# Shaping a minibinder for an Immunity protein 63 domain-containing protein

A tryptophan, set in a helix beside a stretch of strands and loops, is the most distinctive residue of this site on the target, an Immunity protein 63 domain-containing protein. The binder is a helical miniprotein of 91 residues. All structures and binding effects here are computed, not measured.

Target sequence: MSKIVEAVNVMISNQDKIDSTYQGIYEPEVFFRYDKKHNWSILRNDAGDFYLHYYPAKYKVEDLASWPEEAWHEFRGMVSYNSKDLGTKEAKDSLRELYTVVKEKVFGMDDVLADIIKSDATW

Starting binder: SIEEVRERAERFVDGLEGFAEKMKDDPDTVRNFLESKFEIMKFIFRKAKEGGEEEVVEIMLKQFERLANLAESFGFDELVEDVRKILEKNQ

Predicted structure:
């Protein structure tokens, strides 16, 4: 099992440490932070494979999710993985599960914000 | 407007070119980034075709050509082939 697949499985097993999630400005891609340290993005291709990008800790994941295209050249230290290159069913299954976890949290974060807004506004 | 769509599509590939140049010492990351953004471009293209948006289709075909040229300059032969299949199917 490759180190990246092991790390993905640890993140799935410690979902409470996925503490910030954002829908990217382009629908296929979602962004998340793990353990307040590690910034990631993940997307699924039309063949059912996954791309996982790592971004250095100096970035804020909220900013990454809306990063303007003309500034993509600023992503120093970015590293990328994909399930096709990893070449195992296990790697693909692990990335699929991480993608699902992150997508569900994007919806849950929306619910949390709506609840906060509702409680403050006393509409 | 169609002009705003064209400008956004051009900026998208401008961004890919800038990223690829900056990160050229790590070609695996460049390839993965280009491939992941190609998925976004395909999504936009398919929606335009389904909606009968002919001008958007033509804009995206021009941007696919730019992507193929960029991938070719790095020797990403599989990506080049994948992009050119879209161009051939729509000629």
């Amino acid at each position: 099992m490759s180190k990246i697949v092991e790390a993905v499985n640890v993140m799935i097993s410690n979902q409470d440490k996925i503490d910030s999630t954002y829908q990217g400005i382009y629908e296929p891609e979602v962004f998340f932070r793990y353990d307040k340290k590690h910034n990631w993005s993940i997307l699924r291709n039309d063949a059912g494979d996954f791309y996982l990008h790592y971004y250095p800790a100096k970035y804020k994941v909220e900013d990454l999710a809306s990063w303007p295209e003309e500034a993509w050249h600023e992503f120093r230290g970015m590293v990328s993985y994909n399930s096709k290159d990893l070449g195992t069913k296990e790697a693909k299954d692990s990335l699929r599960e991480l993608y699902t976890v992150v997508k569900e949290k994007v919806f849950g974060m929306d619910d949390v914000l709506a609840d906060i807004i509702k409680s403050d506004a006393t509409w | 407007s169609i002009e705003e769509v064209r400008e956004r599509a051009e900026r998208f590939v401008d961004g890919l070119e800038g990223f690829a140049e900056k990160m050229k010492d790590d070609p695996d990351t460049v390839r993965n980034f280009l491939e992941s953004k190609f998925e976004i471009m395909k999504f936009i293209f398919r929606k335009a075709k389904e909606g009968g948006e002919e001008e958007v289709v033509e804009i995206m075909l021009k941007q696919f050509e730019r992507l193929a040229n960029l991938a070719e300059s790095f020797g990403f032969d599989e990506l080049v082939e994948d992009v050119r299949k879209i161009l051939e199917k729509n000629q």

Each mutant is made from the best design so far, called the reference, and compared with it. Mutated residues belong to the binder, and the partners they touch belong to the target.

## 1. F12L/F33Y

Phe12 rests against Tyr26 and Trp72, and Phe33 against Trp72 and Met78. Is F12L/F33Y a gain or a loss for binding?

Result: A large predicted loss. Leu12 keeps Trp72 but trades Tyr26 for Glu69, Tyr33 keeps both partners, and binder Phe19 leaves Trp72. The missing ring or the added hydroxyl may upset the packing around the tryptophan.

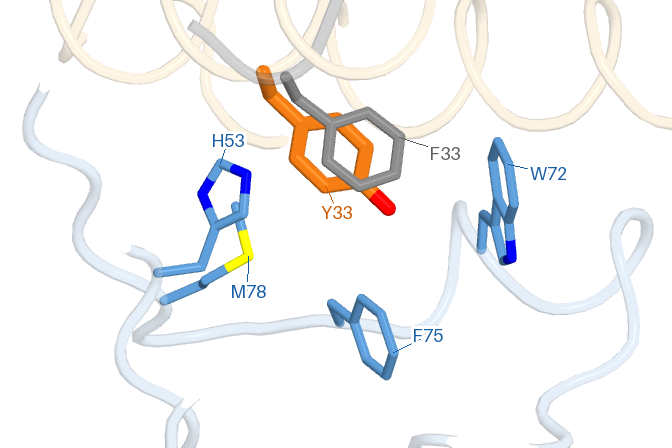
F33Y, with the old side chain gray, the new one orange, and target His53, Trp72, Phe75 and Met78 blue. Here and below, any dashes link polar atoms that lie close in one sampled model; only those that persist from model to model count as bonds in the text.

## 2. G18K/F43W

Gly18 only grazes His73, and Phe43 lies against Glu27. Does G18K/F43W reduce the binder's hold?

Result: No, the predicted hold becomes firmer, and this mutant becomes the reference. Lys18 lies along His73, while Trp43 spans Glu27 and Pro28. Both larger side chains plausibly cover more target surface.

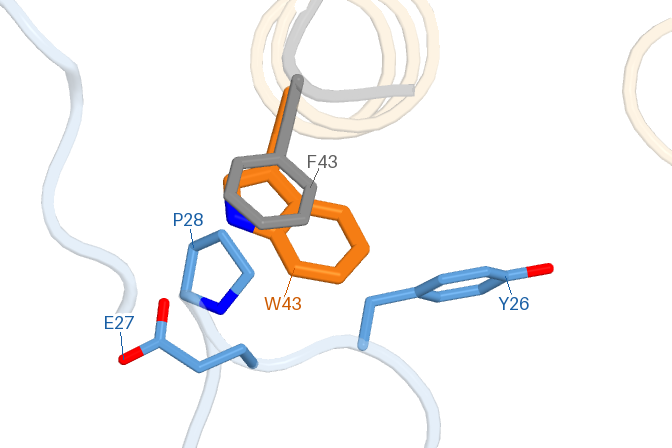
F43W beside target Tyr26, Glu27 and Pro28.

## 3. F19I/F33I

Phe19 touches Trp72, His73 and Met78, and Phe33 shares Trp72 and Met78. How would you describe the impact of F19I/F33I?

Result: Strongly negative, by prediction. Ile19 exchanges Met78 for Phe75, and Ile33 loses Trp72. Short, branched side chains probably cannot fill the space of two flat rings.

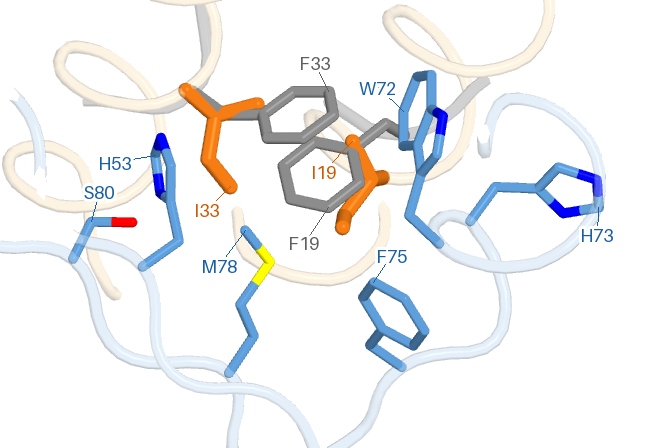
F19I/F33I among target Trp72, His73, Phe75 and Met78.

## 4. K37R/E39V

Lys37 forms a salt bridge with Glu29 and leans on Trp72. Glu39 touches Leu43 and hydrogen-bonds to Asn45. Would you call K37R/E39V a gain or a loss?

Result: A predicted gain, and both mutations join the reference. Arg37 keeps both partners, while Val39 gives up the hydrogen bond and nestles against Leu43, Asn45 and Tyr51. Arginine's flat charged group may suit Trp72, and valine may suit the partly nonpolar strand surface.

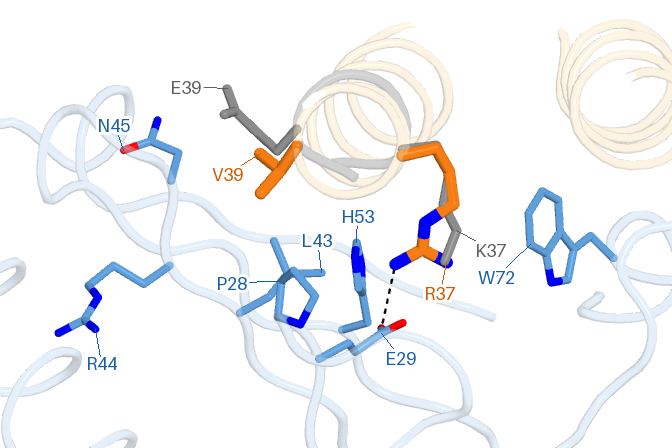
K37R/E39V with target Glu29, Leu43, Asn45 and Trp72.

## 5. E35K/V39A

Glu35 hydrogen-bonds to Tyr51, and Val39 meets Leu43, Asn45 and Tyr51. Does E35K/V39A loosen the hold?

Result: No, the modelled hold is about the same, and the reference stays. Lys35 touches Tyr51 without the hydrogen bond, and Ala39 reaches only Asn45. Binder Ile40 picks up target Leu43, which may compensate.

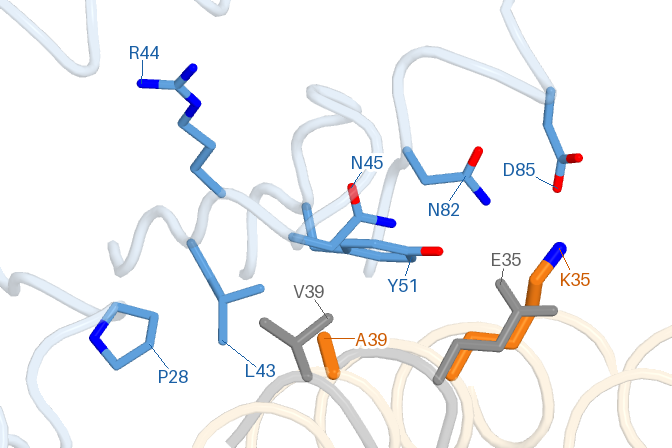
E35K/V39A near target Leu43, Asn45 and Tyr51.

## 6. R31K/R37M

Arg31 pairs with Asp85, while Arg37 pairs with Glu29 and touches Trp72. What is the impact of R31K/R37M?

Result: Strongly negative in the prediction, which finds no reliable placement for the binder. Lysine preserves a positive charge and methionine does not, so losing the Glu29 salt bridge is the likelier cause.

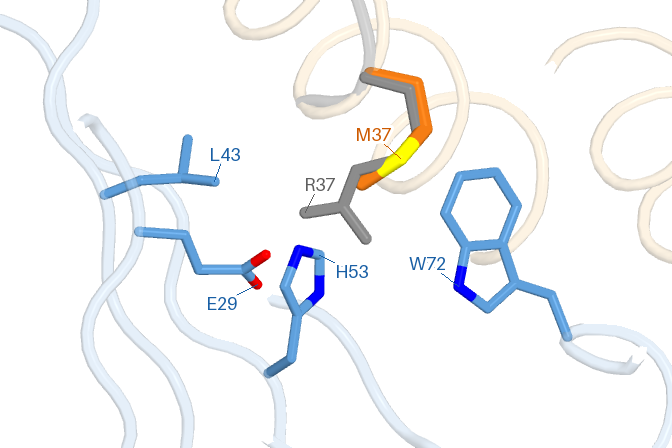
R37M laid onto the reference pose, with target Glu29, Leu43, His53 and Trp72.

## 7. N32E/E78D

Asn32 hydrogen-bonds to Asn82 and the backbone of Ser80. Binder Glu78, in helix 4, pairs with Lys84. Is N32E/E78D a gain or a loss, in your view?

Result: A large predicted loss, with the bound arrangement uncertain. Glutamate lacks asparagine's hydrogen-bond donor, and the shorter aspartate may fall short of Lys84.

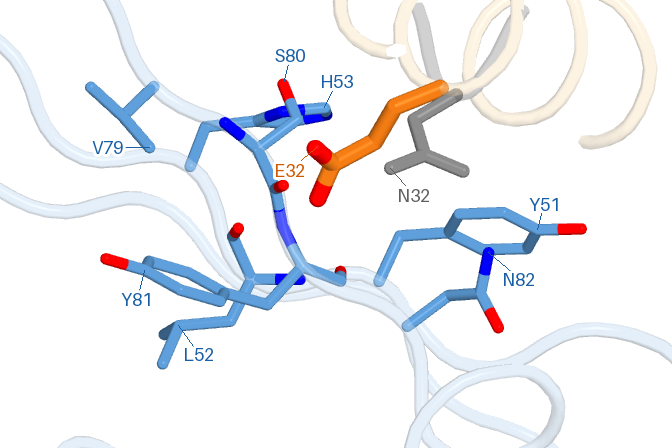
N32E laid onto the reference pose, beside target Ser80, Tyr81 and Asn82.

## 8. K18G/W43R

Lys18 touches His73, and Trp43 covers Glu27 and Pro28. Does K18G/W43R reduce the hold?

Result: No, the predicted hold is essentially unaffected, and the reference stays. Gly18 scarcely reaches His73, but Arg43 keeps Pro28 and forms a salt bridge with Glu27. Binder Thr29 also bonds to the Ser80 backbone. These polar contacts may offset lost packing.

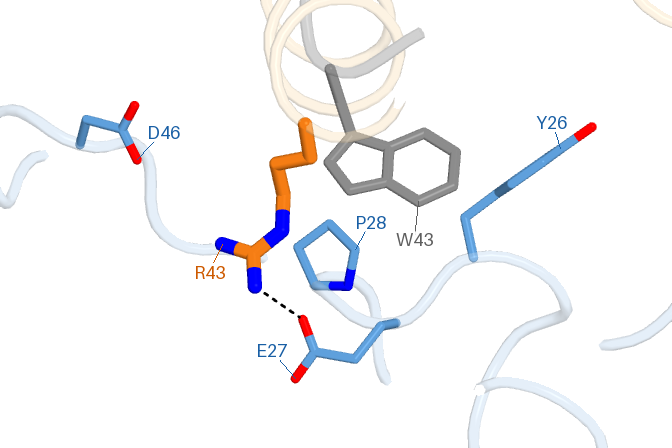
W43R with target Tyr26, Glu27, Pro28 and Asp46.

## 9. R11F/N32D

Arg11 only brushes Glu69 and Glu70, while Asn32 bonds to Ser80 and Asn82. How does R11F/N32D affect binding?

Result: Negatively, as modelled. Phe11 remains peripheral. Asp32 keeps the Asn82 bond but loses the one to the Ser80 backbone and puts a negative charge near Asp85, which probably explains the decline.

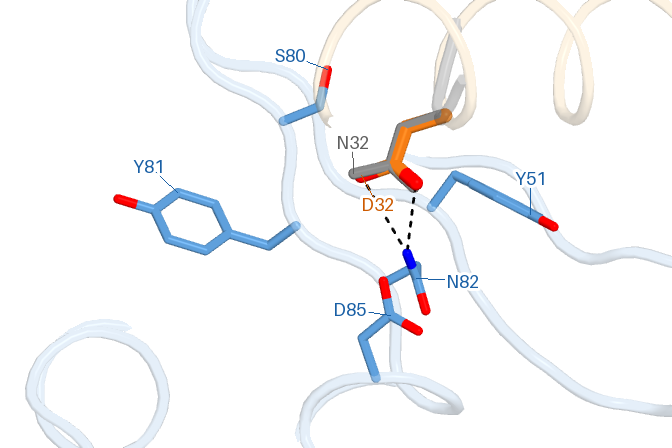
N32D near target Ser80, Asn82 and Asp85.

## 10. F19M/R31F

Phe19 sits against Trp72, His73 and Met78, and Arg31 pairs with Asp85. Does binding gain or lose from F19M/R31F?

Result: It is predicted to lose. Met19 no longer reaches Met78, and Phe31 finds no lasting partner. Thinner packing, the missing salt bridge or both could be responsible.

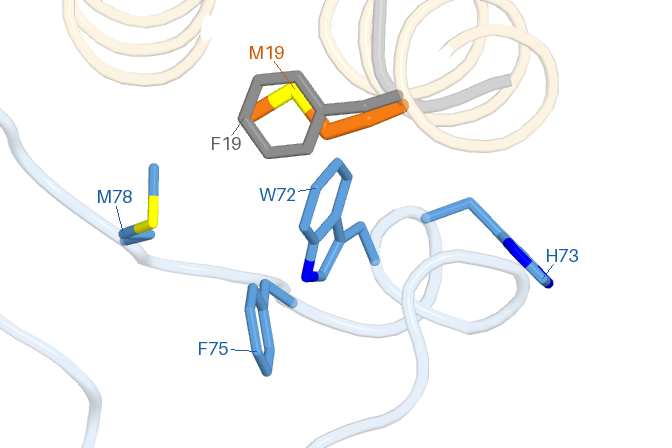
F19M with target Trp72, His73, Phe75 and Met78.

## 11. L16Y/F33Q

Leu16 and Phe33 both press on Trp72, and Phe33 also meets Met78. Does L16Y/F33Q weaken the hold?

Result: Yes, the computed hold is greatly reduced. Tyr16 stays on Trp72, but Gln33 leaves it, keeping Met78 and hydrogen-bonding to His53. That bond seems a poor exchange for aromatic packing, though tyrosine's bulk may also matter.

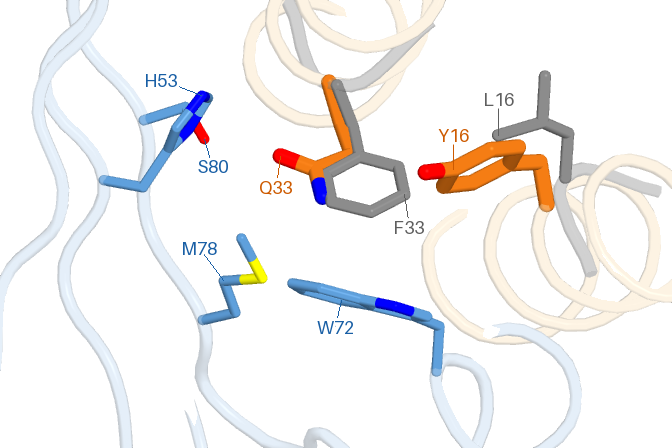
L16Y/F33Q with target His53, Trp72, Met78 and Ser80.

## 12. F33Y/E78Y

Phe33 touches Trp72 and Met78, while binder Glu78 pairs with Lys84. How would you describe the effect of F33Y/E78Y?

Result: Negative, by prediction. Tyr33 retains both partners, whereas Tyr78 makes no stable contact. The lost salt bridge is a plausible cost, as is a hydroxyl in nonpolar surroundings.

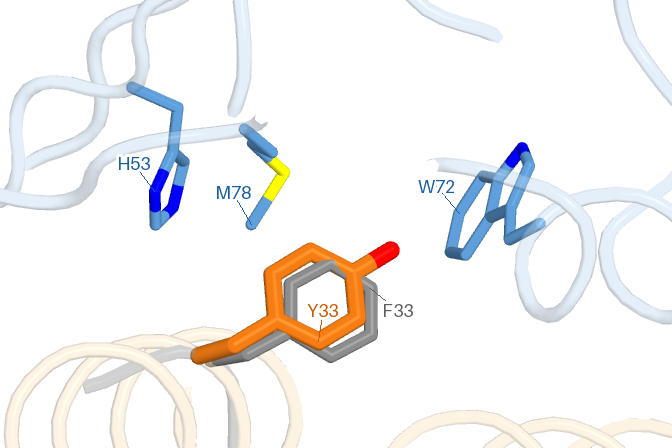
F33Y beside target His53, Trp72 and Met78.

## 13. R8A/F33E

Arg8 hydrogen-bonds to Tyr26 and pairs with Glu69, and Phe33 lies against Trp72 and Met78. Is R8A/F33E a gain or a loss?

Result: A large predicted loss, with no dependable model of the complex. Alanine cannot make arginine's polar contacts, and glutamate would bring a charge into a hydrophobic patch. Either could disrupt the interface.

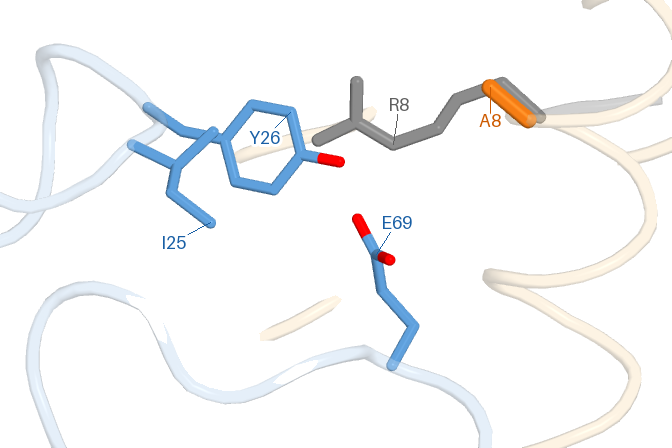
R8A laid onto the reference pose, with target Ile25, Tyr26 and Glu69.

## 14. F33M/S36V

Phe33 meets Trp72 and Met78. Ser36 fits against Leu43 and Tyr51 and hydrogen-bonds to His53. Does F33M/S36V reduce the hold?

Result: Yes, the predicted hold falls sharply, and the binder's position becomes uncertain. Valine lacks serine's hydroxyl and may crowd the strands, while flexible methionine may replace a ring poorly.

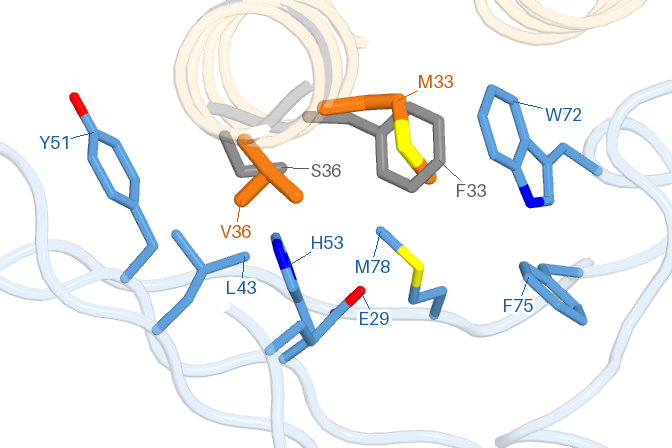
F33M/S36V laid onto the reference pose, with target Leu43, Tyr51, His53, Trp72 and Met78.

## 15. G15F/R37Y

Gly15 lightly contacts Glu69, Glu70 and Trp72, and Arg37 engages Glu29 and Trp72. What impact does G15F/R37Y have?

Result: A negative one, as computed. Phe15 reaches Phe75, but Tyr37 has no steady partner. Binder Phe12 and Leu16 lose Trp72, and Arg8 loses Glu69, suggesting that bulk at position 15 displaces helix 1.

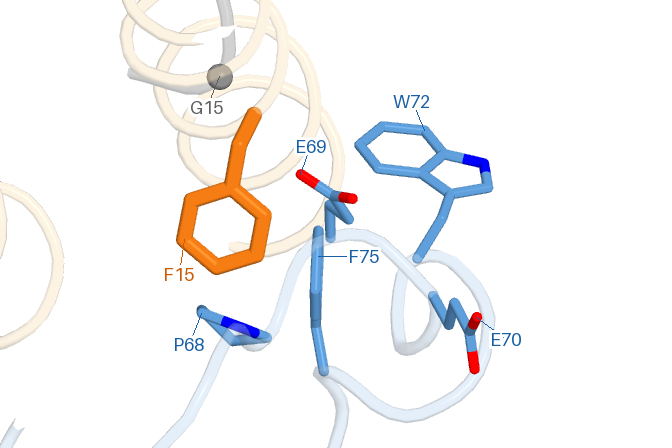
G15F near target Glu69, Glu70, Trp72 and Phe75.

## 16. G15L/F19I

Gly15 skims Glu69, Glu70 and Trp72, while Phe19 touches Trp72, His73 and Met78. Would you expect a gain or a loss from G15L/F19I?

Result: A predicted loss. Leu15 meets Trp72, and Ile19 touches Trp72 and Phe75. Binder Arg8, Phe12 and Leu16 lose the same contacts as in the previous mutant, supporting the idea that position 15 has little room.

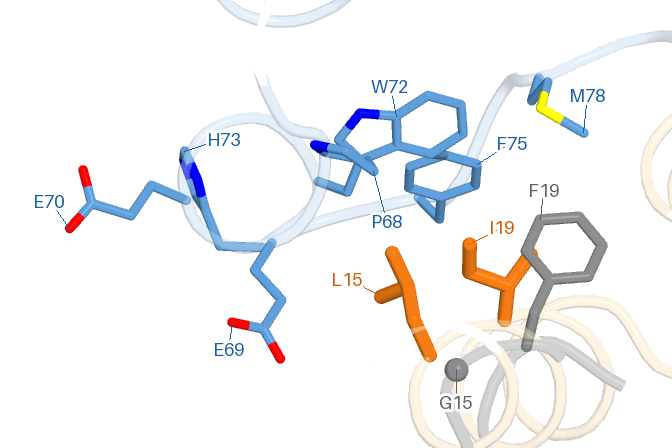
G15L/F19I with target Glu69, Trp72, His73, Phe75 and Met78.

## 17. N32H/S36V

Asn32 hydrogen-bonds to Ser80 and Asn82, and Ser36 to His53. Does N32H/S36V loosen the hold?

Result: Yes, the expected hold is much weaker, and no trustworthy bound arrangement emerges. Both replacements are bulkier and may spoil close hydrogen bonding to the strands.

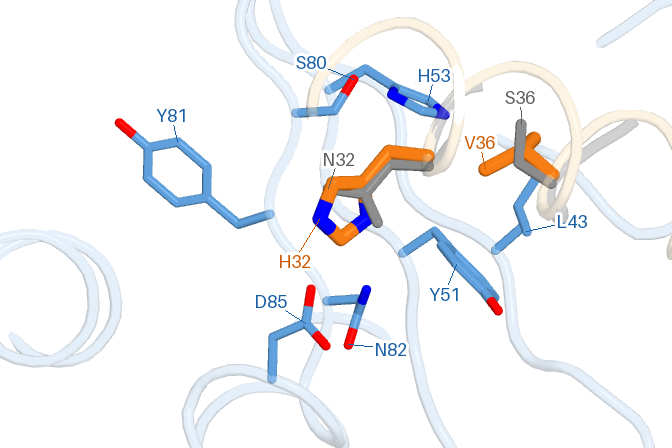
N32H/S36V laid onto the reference pose, with target Tyr51, His53, Ser80 and Asn82.

## 18. K18Y/E35V

Lys18 lies along His73, and Glu35 hydrogen-bonds to Tyr51. How would you rate the impact of K18Y/E35V?

Result: Strongly negative, by prediction. Both positions keep their partners, though the Tyr51 hydrogen bond and binder Lys42's salt bridge to Asp46 disappear. Mutants 5 and 8 each lose one of these with little effect, so the contacts do not explain so large a drop.

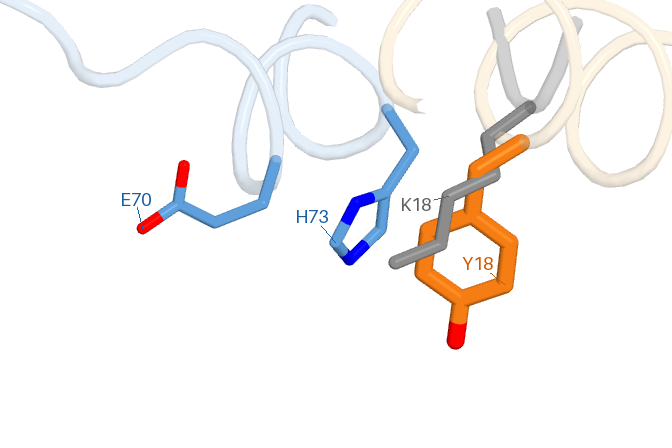
K18Y beside target Glu70 and His73.

## 19. K22A/T29L

Lys22 touches His73 and Arg76, close to the latter's positive charge. Thr29 only skirts Met78, Val79 and Ser80. Is K22A/T29L a gain or a loss?

Result: A predicted gain, giving a new reference. Ala22 keeps His73 and hydrogen-bonds through its backbone to Arg76, while Leu29 settles against Met78. Relief of charge repulsion and added hydrophobic contact may both contribute.

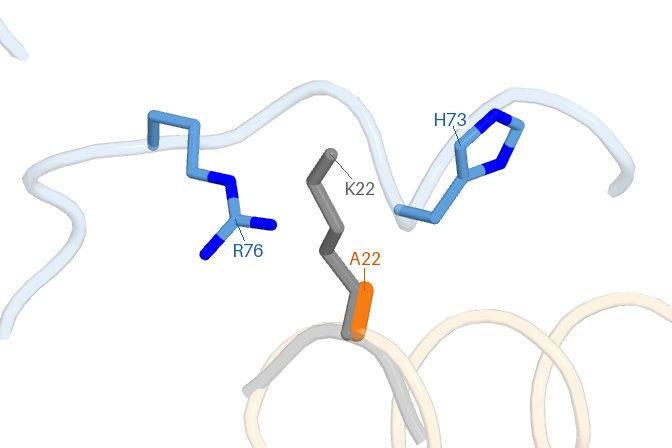
K22A with target His73 and Arg76.

## What does this target want from a binder?

The best design carries G18K/K22A/T29L/K37R/E39V/F43W and is predicted to bind far better than the starting one.

Final binder: SIEEVRERAERFVDGLEKFAEAMKDDPDLVRNFLESRFVIMKWIFRKAKEGGEEEVVEIMLKQFERLANLAESFGFDELVEDVRKILEKNQ

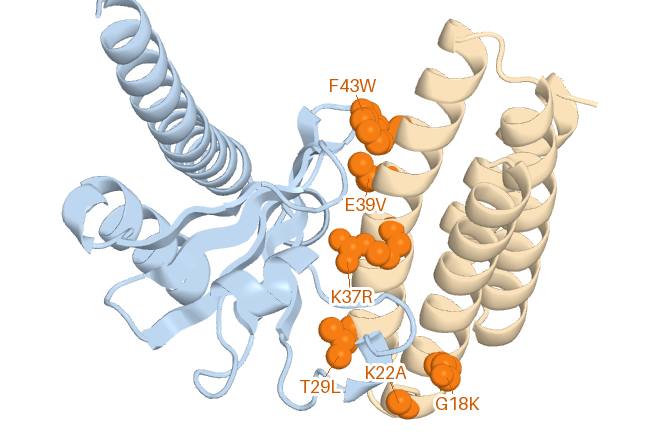
The final complex, with the target pale blue, the binder pale orange and side chains that differ from the start as orange spheres.

Because the mutations come in pairs, preferences at single positions are inferences. The predictions favor a hydrophobic cluster around target Trp72 and Met78, built from binder Phe12, Leu16, Phe19 and Phe33, with Leu29 alongside and glycine leaving room at 15. Every mutant that replaces Phe19 or Phe33 fares worse.

Against the target's strands, they favor small hydrogen-bonding side chains, binder Asn32 and Ser36. Around these they favor complementary charges: binder Arg8, Arg31, Arg37 and Glu78 facing target Glu69, Asp85, Glu29 and Lys84, respectively. There appears to be more freedom at binder position 39, with valine or alanine, and at 43, with tryptophan or arginine.

The predictions argue against removing the binder's central aromatic rings, adding bulk at 15 or 36, placing an acid at 32, removing the positive charge at 37, or keeping one at 22 beside target Arg76.